# Designing a minibinder against an intracellular proteinase inhibitor

The target is the intracellular proteinase inhibitor of Persicirhabdus sediminis.

Target sequence: MLWIFRGIFWGGVEFVDHQESISSELTSQRENDGKQVFIYQINNQTKYKWEDLVYTLKVYDDKDELLDVYNGKEYSWAVQPNSTGLISIKPSDLAVGARYEFEITDLRTSLY

Starting binder: DEEFLEAFDPAVVRALLELSDDNFFNFLRQNYLDEGFYQRLRARFDREGLTVREVIEIIRERLAQ

Predicted complex (target, then binder):
Amino acid sequence: MLWIFRGIFWGGVEFVDHQESISSELTSQRENDGKQVFIYQINNQTKYKWEDLVYTLKVYDDKDELLDVYNGKEYSWAVQPNSTGLISIKPSDLAVGARYEFEITDLRTSLY
Amino acid sequence: DEEFLEAFDPAVVRALLELSDDNFFNFLRQNYLDEGFYQRLRARFDREGLTVREVIEIIRERLAQ
Repeated sequence: MLWIFRGIFWGGVEFVDHQESISSELTSQRENDGKQVFIYQINNQTKYKWEDLVYTLKVYDDKDELLDVYNGKEYSWAVQPNSTGLISIKPSDLAVGARYEFEITDLRTSLY
Repeated sequence: DEEFLEAFDPAVVRALLELSDDNFFNFLRQNYLDEGFYQRLRARFDREGLTVREVIEIIRERLAQ
């Protein structure tokens, strides 16, 4: 039986190890005079509180070609264990397209 | 953002009403102009036992002025 010390050195909780238990869904999208607001639900099916949301929002035209990419960071955003949170995204100059892909790229656990 | 709150559609309101208190106030903090107002509203919520719906109405009334 092989015994490994990896767990001892890696006391932290990493998003990449839990990303399949964290999902997102568009709740609302509005456009007014070129300004866009997106509201996403983020479902946290883990026992951890997550903070410091890092994400991308990609925009595609009606031919599925990439028009734009918005990279966002919300360092005061958080979601409680085993619950759903909301995030409001207001990109200043994002192209208006036909299809949007929101992806969480990183989160950090709250130590307290 | 005050403009954001005035533009709440039914889907967003419905989602807000289903959040835990902590997640609801986290969302408000992200979208509010003033940290001081957020802290006072949160304290009032806890002290007076307000509902999330009552908080939404307080915000709407303030924005209508």

Every structure and every effect on binding described here is a computed prediction, not a measurement.

## Helix 2 and the target's loop

The first design carries Q30E. In the starting binder, our incumbent, Gln30 hydrogen-bonds to the target's Ser76 and rests against Trp77. Predicted affinity is compromised, and the incumbent stays. Glu30 still reaches both residues but lies near the target's Glu74, and binder Asn26 loses its bond to the Ser76 backbone. Repulsion between the acids is a likely cause.

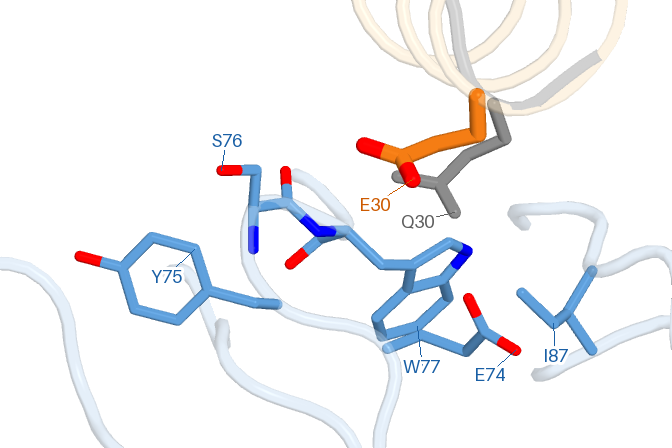
Q30E beside target Glu74, Ser76 and Trp77, with the old side chain gray, the new one orange and target residues blue. Only one of the repeated predictions is pictured each time, with dashes for its possible hydrogen bonds; a bond that most other predictions lack is treated as absent in the text.

N23T/N26V alters neighboring asparagines. Binder Asn23 hydrogen-bonds to the target's Ser83 and the backbone of Gln80 and Thr84, while Asn26 bonds to the backbone of Ser76 and Ala78. Applied to the incumbent, the pair strongly disfavors predicted binding. No reliable complex emerges. Lost hydrogen bonds may be responsible, but we cannot apportion the blame.

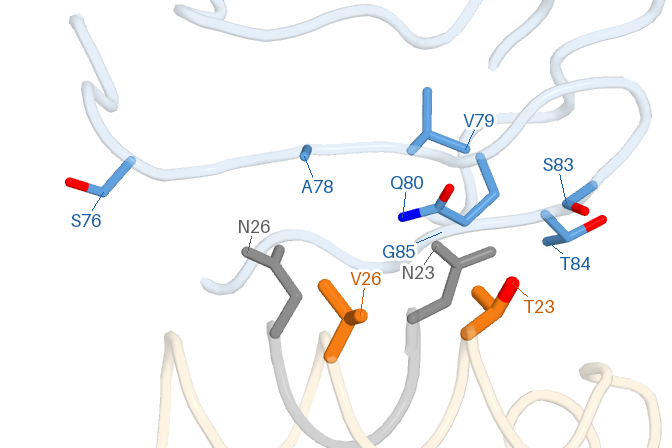
N23T/N26V with target Ser76, Ala78, Gln80, Ser83 and Thr84.

## Along the target's strands

Consider A11E, in helix 1, where the alanine only grazes the target's Thr27. It tends to leave predicted binding alone and is not adopted. Glu11 brushes Thr27 and Ser28, while binder Asn26 slips off the target's Trp77. Position 11 seems peripheral enough to tolerate a charge.

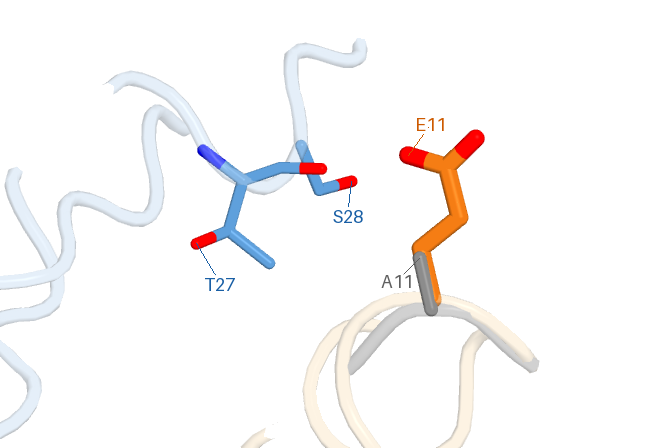
A11E near target Thr27 and Ser28.

N23L alters only the asparagine that bonds to the target's Gln80, Ser83 and Thr84. If we introduce it, we see much looser predicted binding, with no dependable placement of the binder. Leucine is close to asparagine in size, but its side chain cannot hydrogen-bond, so the polar amide is probably what this site needs.

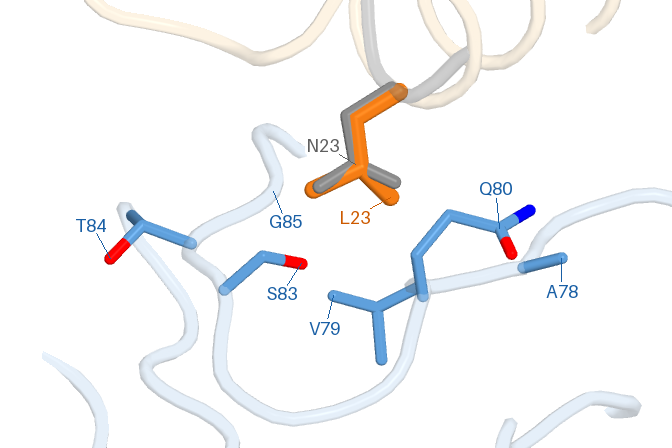
N23L on the earlier pose, with target Gln80, Ser83, Thr84 and Gly85.

L19D changes a binder loop residue that lies against the target's Thr84, Gly85 and Leu86. Predicted affinity is severely compromised, and the docking becomes uncertain. Leucine probably supplies a close, nonpolar fit over this strand, whereas aspartate would give up water without finding a compensating charge.

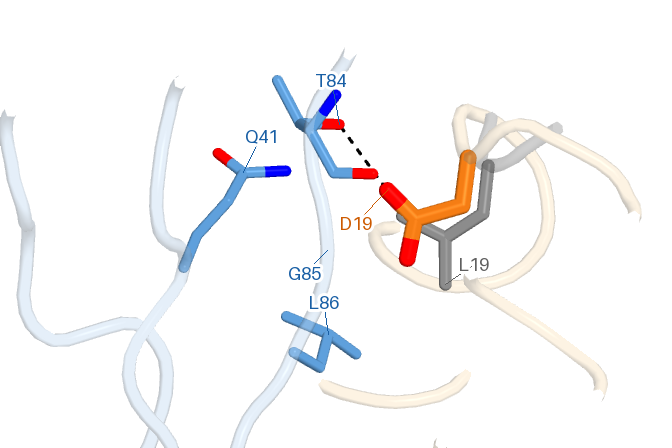
L19D with target Gln41, Thr84, Gly85 and Leu86.

A7E/L19Y changes the same leucine over the target's Gly85, together with binder Ala7, which has no stable target contact. The combination strongly disfavors modelled binding and yields no trustworthy pose. Tyrosine may be too bulky for the space leucine fills, although an effect of Glu7 cannot be excluded.

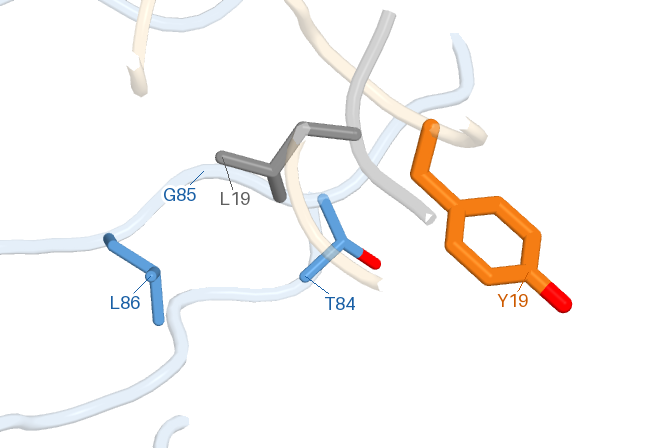
L19Y on the earlier pose, beside target Thr84, Gly85 and Leu86.

Consider N23E/V52K. Binder Asn23 bonds to the target's Gln80, Ser83 and Thr84, while Val52, in helix 4, has no lasting contact. Predicted binding worsens sharply, and the binder finds no convincing position. Glutamate is longer than asparagine and cannot donate hydrogen bonds to backbone carbonyls. That could suffice, but Lys52 is not tested separately.

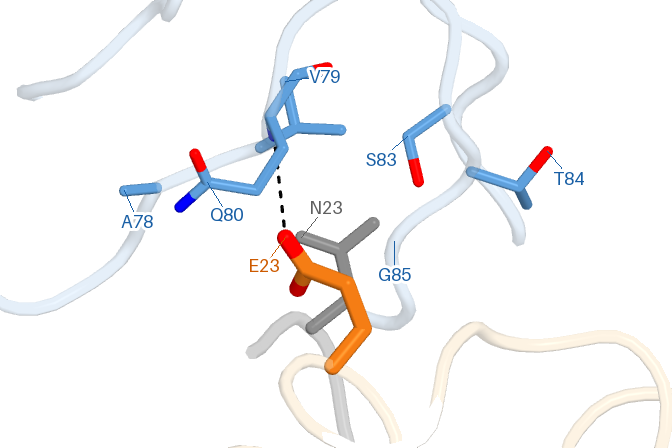
N23E with target Gln80, Ser83, Thr84 and Gly85.

D1W/A15Y replaces the binder's first residue, which makes no persistent contact, and Ala15 of helix 1, which sits against the target's Leu86. With both introduced, we see far looser predicted binding and no reliable arrangement of the chains. Tyrosine may not fit where a methyl group meets the strand, though the tryptophan could also contribute.

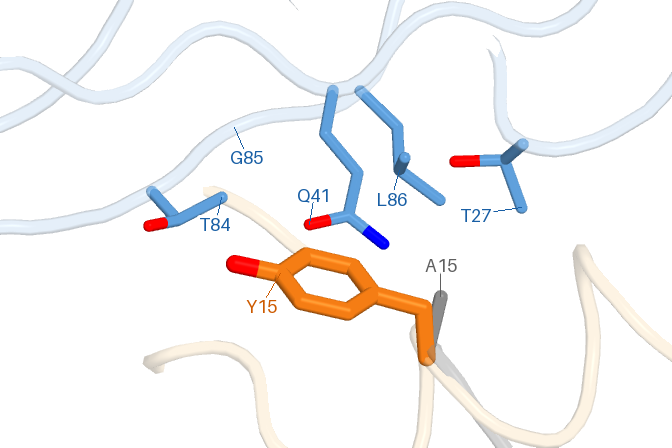
A15Y on the earlier pose, with target Thr27, Gln41 and Leu86.

## The binder's periphery and helix 2

A7I/Y38R changes a loop residue and a helix 3 residue of the binder, neither in steady contact with the target. Predicted affinity is improved, and this design becomes the incumbent. The new side chains do not engage the target either. Binder Gln30 trades its bond to the target's Ser76 for one to the Ser88 backbone, Asn26 also releases Ser76, and Asp9 loses its salt bridge to target Arg30. These shifts do not explain the gain, and neither change can be credited alone.

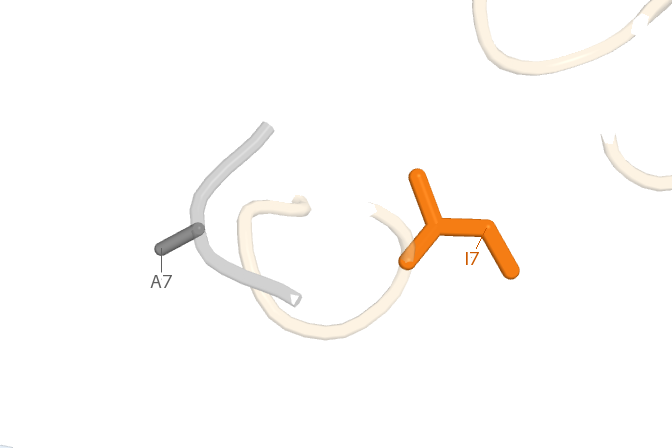
A7I, with the old binder overlaid on the new pose and no target residue near enough to draw.

N23L/N26M replaces binder Asn23, still bonded to the target's Gln80, Ser83 and Thr84, and Asn26, now bonded to the backbone of Ala78. Applied to the incumbent, it heavily disfavors predicted binding, leaving the pose unresolved. N23L alone did as much in the starting binder, so we learn little about methionine at 26.

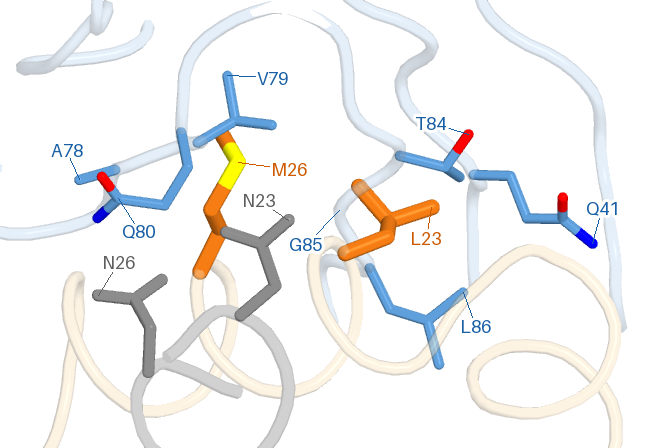
N23L/N26M on the earlier pose, with target Ala78, Gln80, Thr84 and Gly85.

Consider D22E/F27M, both in helix 2. Asp22 leans on the target's Gln80, and Phe27 covers Ile39, Leu86, Ile87 and Ser88. The pair greatly worsens predicted binding, and no credible complex forms. A flexible methionine may cover this largely hydrophobic patch less well than a flat ring, but the longer acid at 22 may matter too.

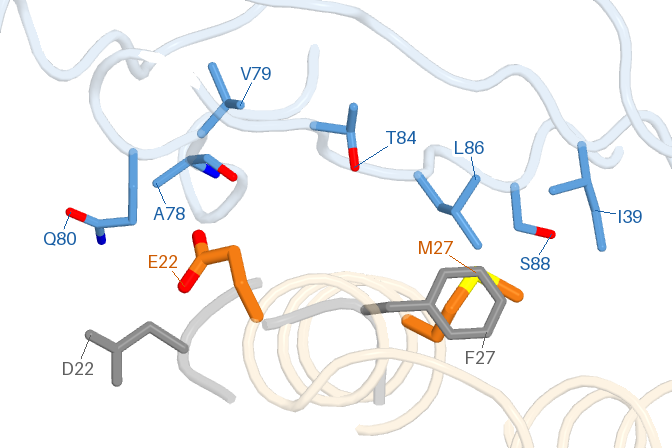
D22E/F27M with target Ile39, Gln80, Leu86 and Ser88.

E6I/Q30L exchanges polar side chains for nonpolar ones. Binder Glu6 forms a salt bridge with the target's Lys90, bonds to Ser88 and touches Val37 and Ile39. Binder Gln30 bonds to the Ser88 backbone and touches Trp77 and Ile87. If we introduce the pair, predicted binding holds steady, and the incumbent stays.

Ile6 now rests on the target's Ile39, and Leu30 on Ser76 and Trp77. Binder Phe27 leaves Ile39, but Glu3 reaches Lys90, Ala15 reaches Gln41, and Asn26 regains the Ser76 backbone. The new contacts may offset the lost ones.

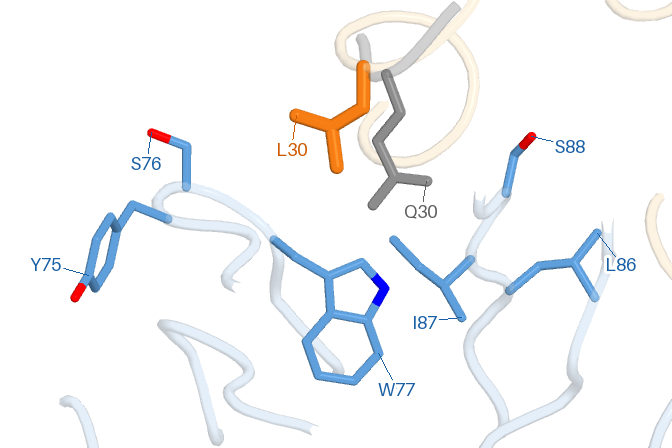
Q30L with target Ser76, Trp77, Ile87 and Ser88.

E3R reverses a charge near the binder's N-terminus, where the incumbent's Glu3 has no regular partner on the target. Predicted affinity is essentially unaltered, and the change is not kept. Arg3 finds no partner either, which suggests that it remains in solvent.

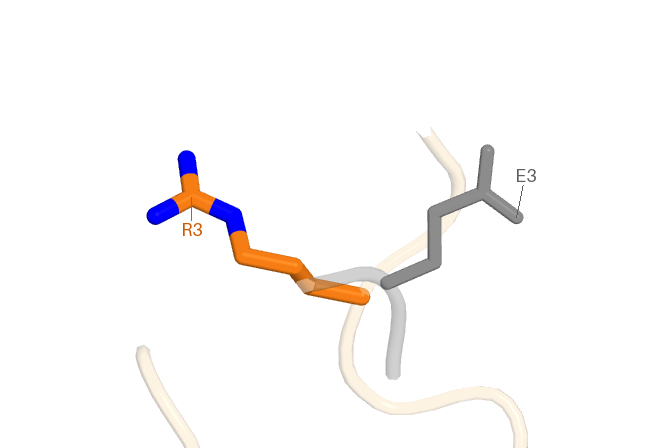
E3R, with no target residue near enough to draw.

N23F places an aromatic ring where the binder's asparagine bonds to the target's Gln80, Ser83 and Thr84. Applied to the incumbent, it strongly disfavors computed binding, and the binder cannot be placed with confidence. As with the other replacements here, the likely problem is the loss of a compact amide matched to its polar partners.

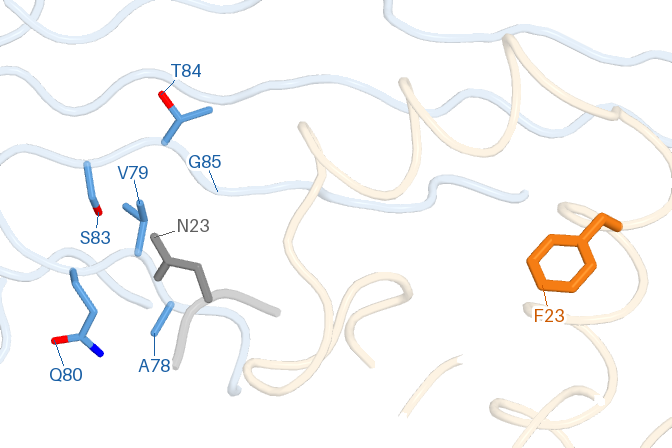
N23F on the earlier pose, with target Gln80, Ser83, Thr84 and Gly85.

Consider N26L, about a helical turn from binder Asn23. Asn26 touches the target's Ala78 and bonds to its backbone. The change improves predicted binding and joins A7I/Y38R in a new incumbent. Leu26 gives up the hydrogen bond but lies against both Ala78 and Gln80, so broader packing on the loop probably outweighs the loss. The earlier valine and methionine at this position both came with a replacement of Asn23, which could have masked any benefit.

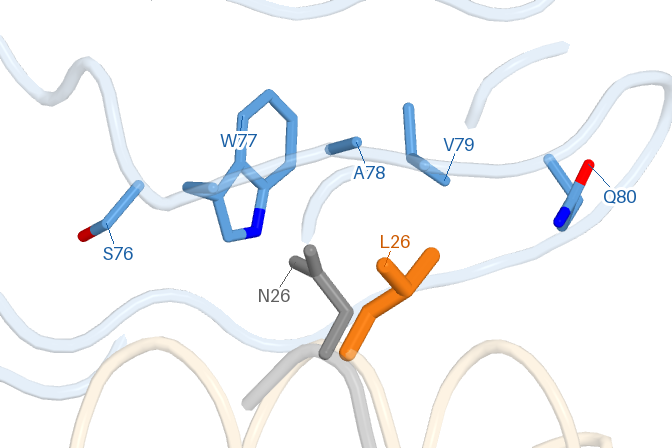
N26L with target Ser76, Trp77, Ala78 and Gln80.

## The flanks of the interface

E2F changes a residue in the binder's N-terminal loop that only skims the target's Lys35. If we introduce it, we see much looser predicted binding, and the incumbent stays. Yet Phe2 nestles against the target's Arg30, Lys35 and Val37, so the contacts alone do not explain the result. Removing an acid near these basic residues may cost more than the ring returns.

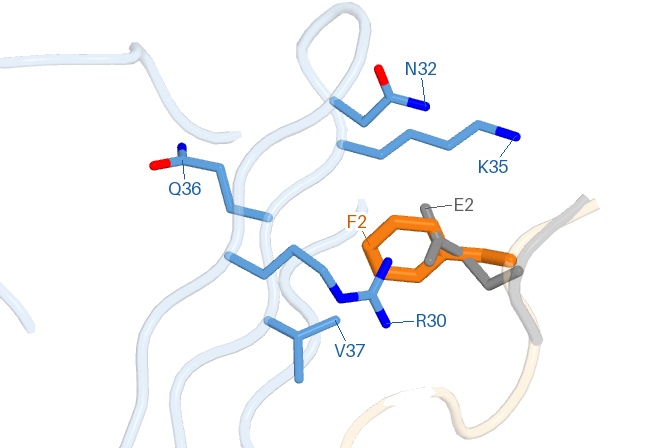
E2F near target Arg30, Lys35 and Val37, with the old binder overlaid on the new pose.

D22S/R29A shortens side chains along helix 2. Asp22 touches the target's Gln80, and the incumbent's Arg29 hydrogen-bonds to the backbone of Ser76. Predicted affinity is badly compromised. Ser22 keeps its contact with Gln80 and adds a hydrogen bond, but Ala29 no longer engages the target, and binder Leu5 loses target Arg30. Losing the arginine's hold on the loop is a plausible cause, though neither change is isolated.

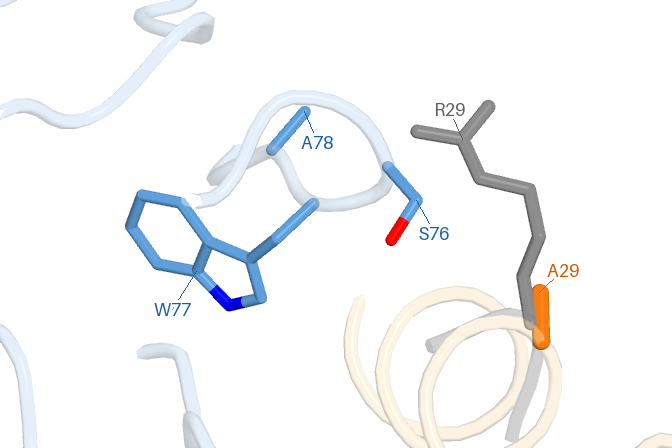
R29A with target Ser76, Trp77 and Ala78.

L19H/D22N alters binder Leu19, resting on the target's Gly85, and Asp22, resting on Gln80. Applied to the incumbent, the pair strongly disfavors predicted binding and gives no dependable pose. Histidine, like aspartate and tyrosine, is more polar than leucine and differently shaped, which may spoil the fit. Neutralizing Asp22 could also play a part.

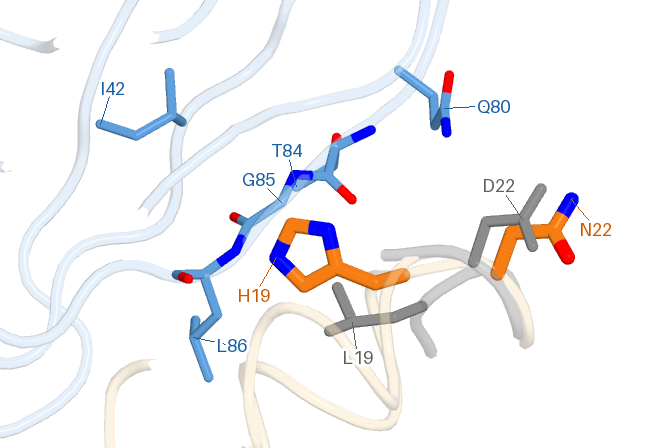
L19H/D22N on the earlier pose, with target Gln80, Thr84, Gly85 and Leu86.

## The resulting binder

The best design carries A7I/N26L/Y38R. Its predicted binding is far better than that of the starting binder, and its interface is modelled with confidence.

Final sequence: DEEFLEIFDPAVVRALLELSDDNFFLFLRQNYLDEGFRQRLRARFDREGLTVREVIEIIRERLAQ

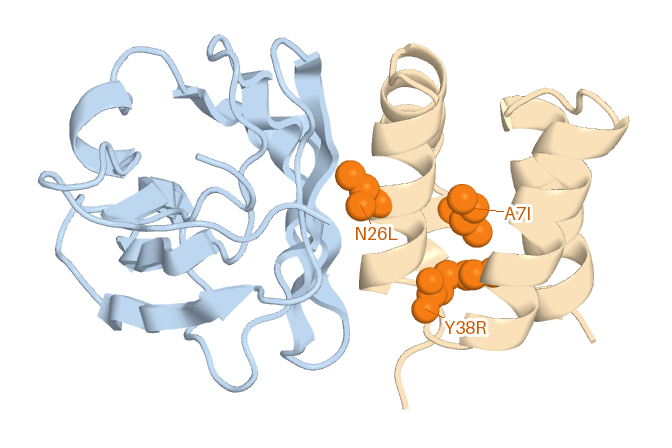
The final complex, with the target pale blue, the binder pale orange and the side chains that differ from the start as orange spheres.

## What this target wants

The predictions favor a nonpolar face over the target's strands. Binder Val12 and Phe27 meet Ile39, while Ala15, Leu16 and Phe27 meet Leu86, and Leu19 covers Gly85. Leucine is preferred at 19 over the charged and aromatic alternatives tried. The case for a small residue at 15 and a ring at 27 rests on paired changes and is less certain.

The clearest polar preference is binder Asn23, whose amide bonds to the target's Ser83 and the backbone of Gln80 and Thr84. Every design that replaces it loses its predicted pose. Nearby, position 26 favors leucine against the target's Ala78 and Gln80. The same asparagine-to-leucine change thus has opposite predicted effects at neighboring sites, apparently because one needs hydrogen bonds and the other rewards packing.

Around this center, the predictions tentatively favor keeping binder Asp22 by the target's Gln80 and Arg29 on the Ser76 backbone. Binder Glu6 pairs with the target's Arg30 and Lys90, and Gln30 bonds to Glu74 and Ser88, though the two can be exchanged together for nonpolar residues. Binder positions 3 and 11 tolerate the charges tried, while Ile7 and Arg38 are favored as a pair for reasons the contacts do not reveal. The predictions argue against an acid at binder position 30, close to the target's Glu74, and against phenylalanine in place of binder Glu2, despite the extra contact it makes.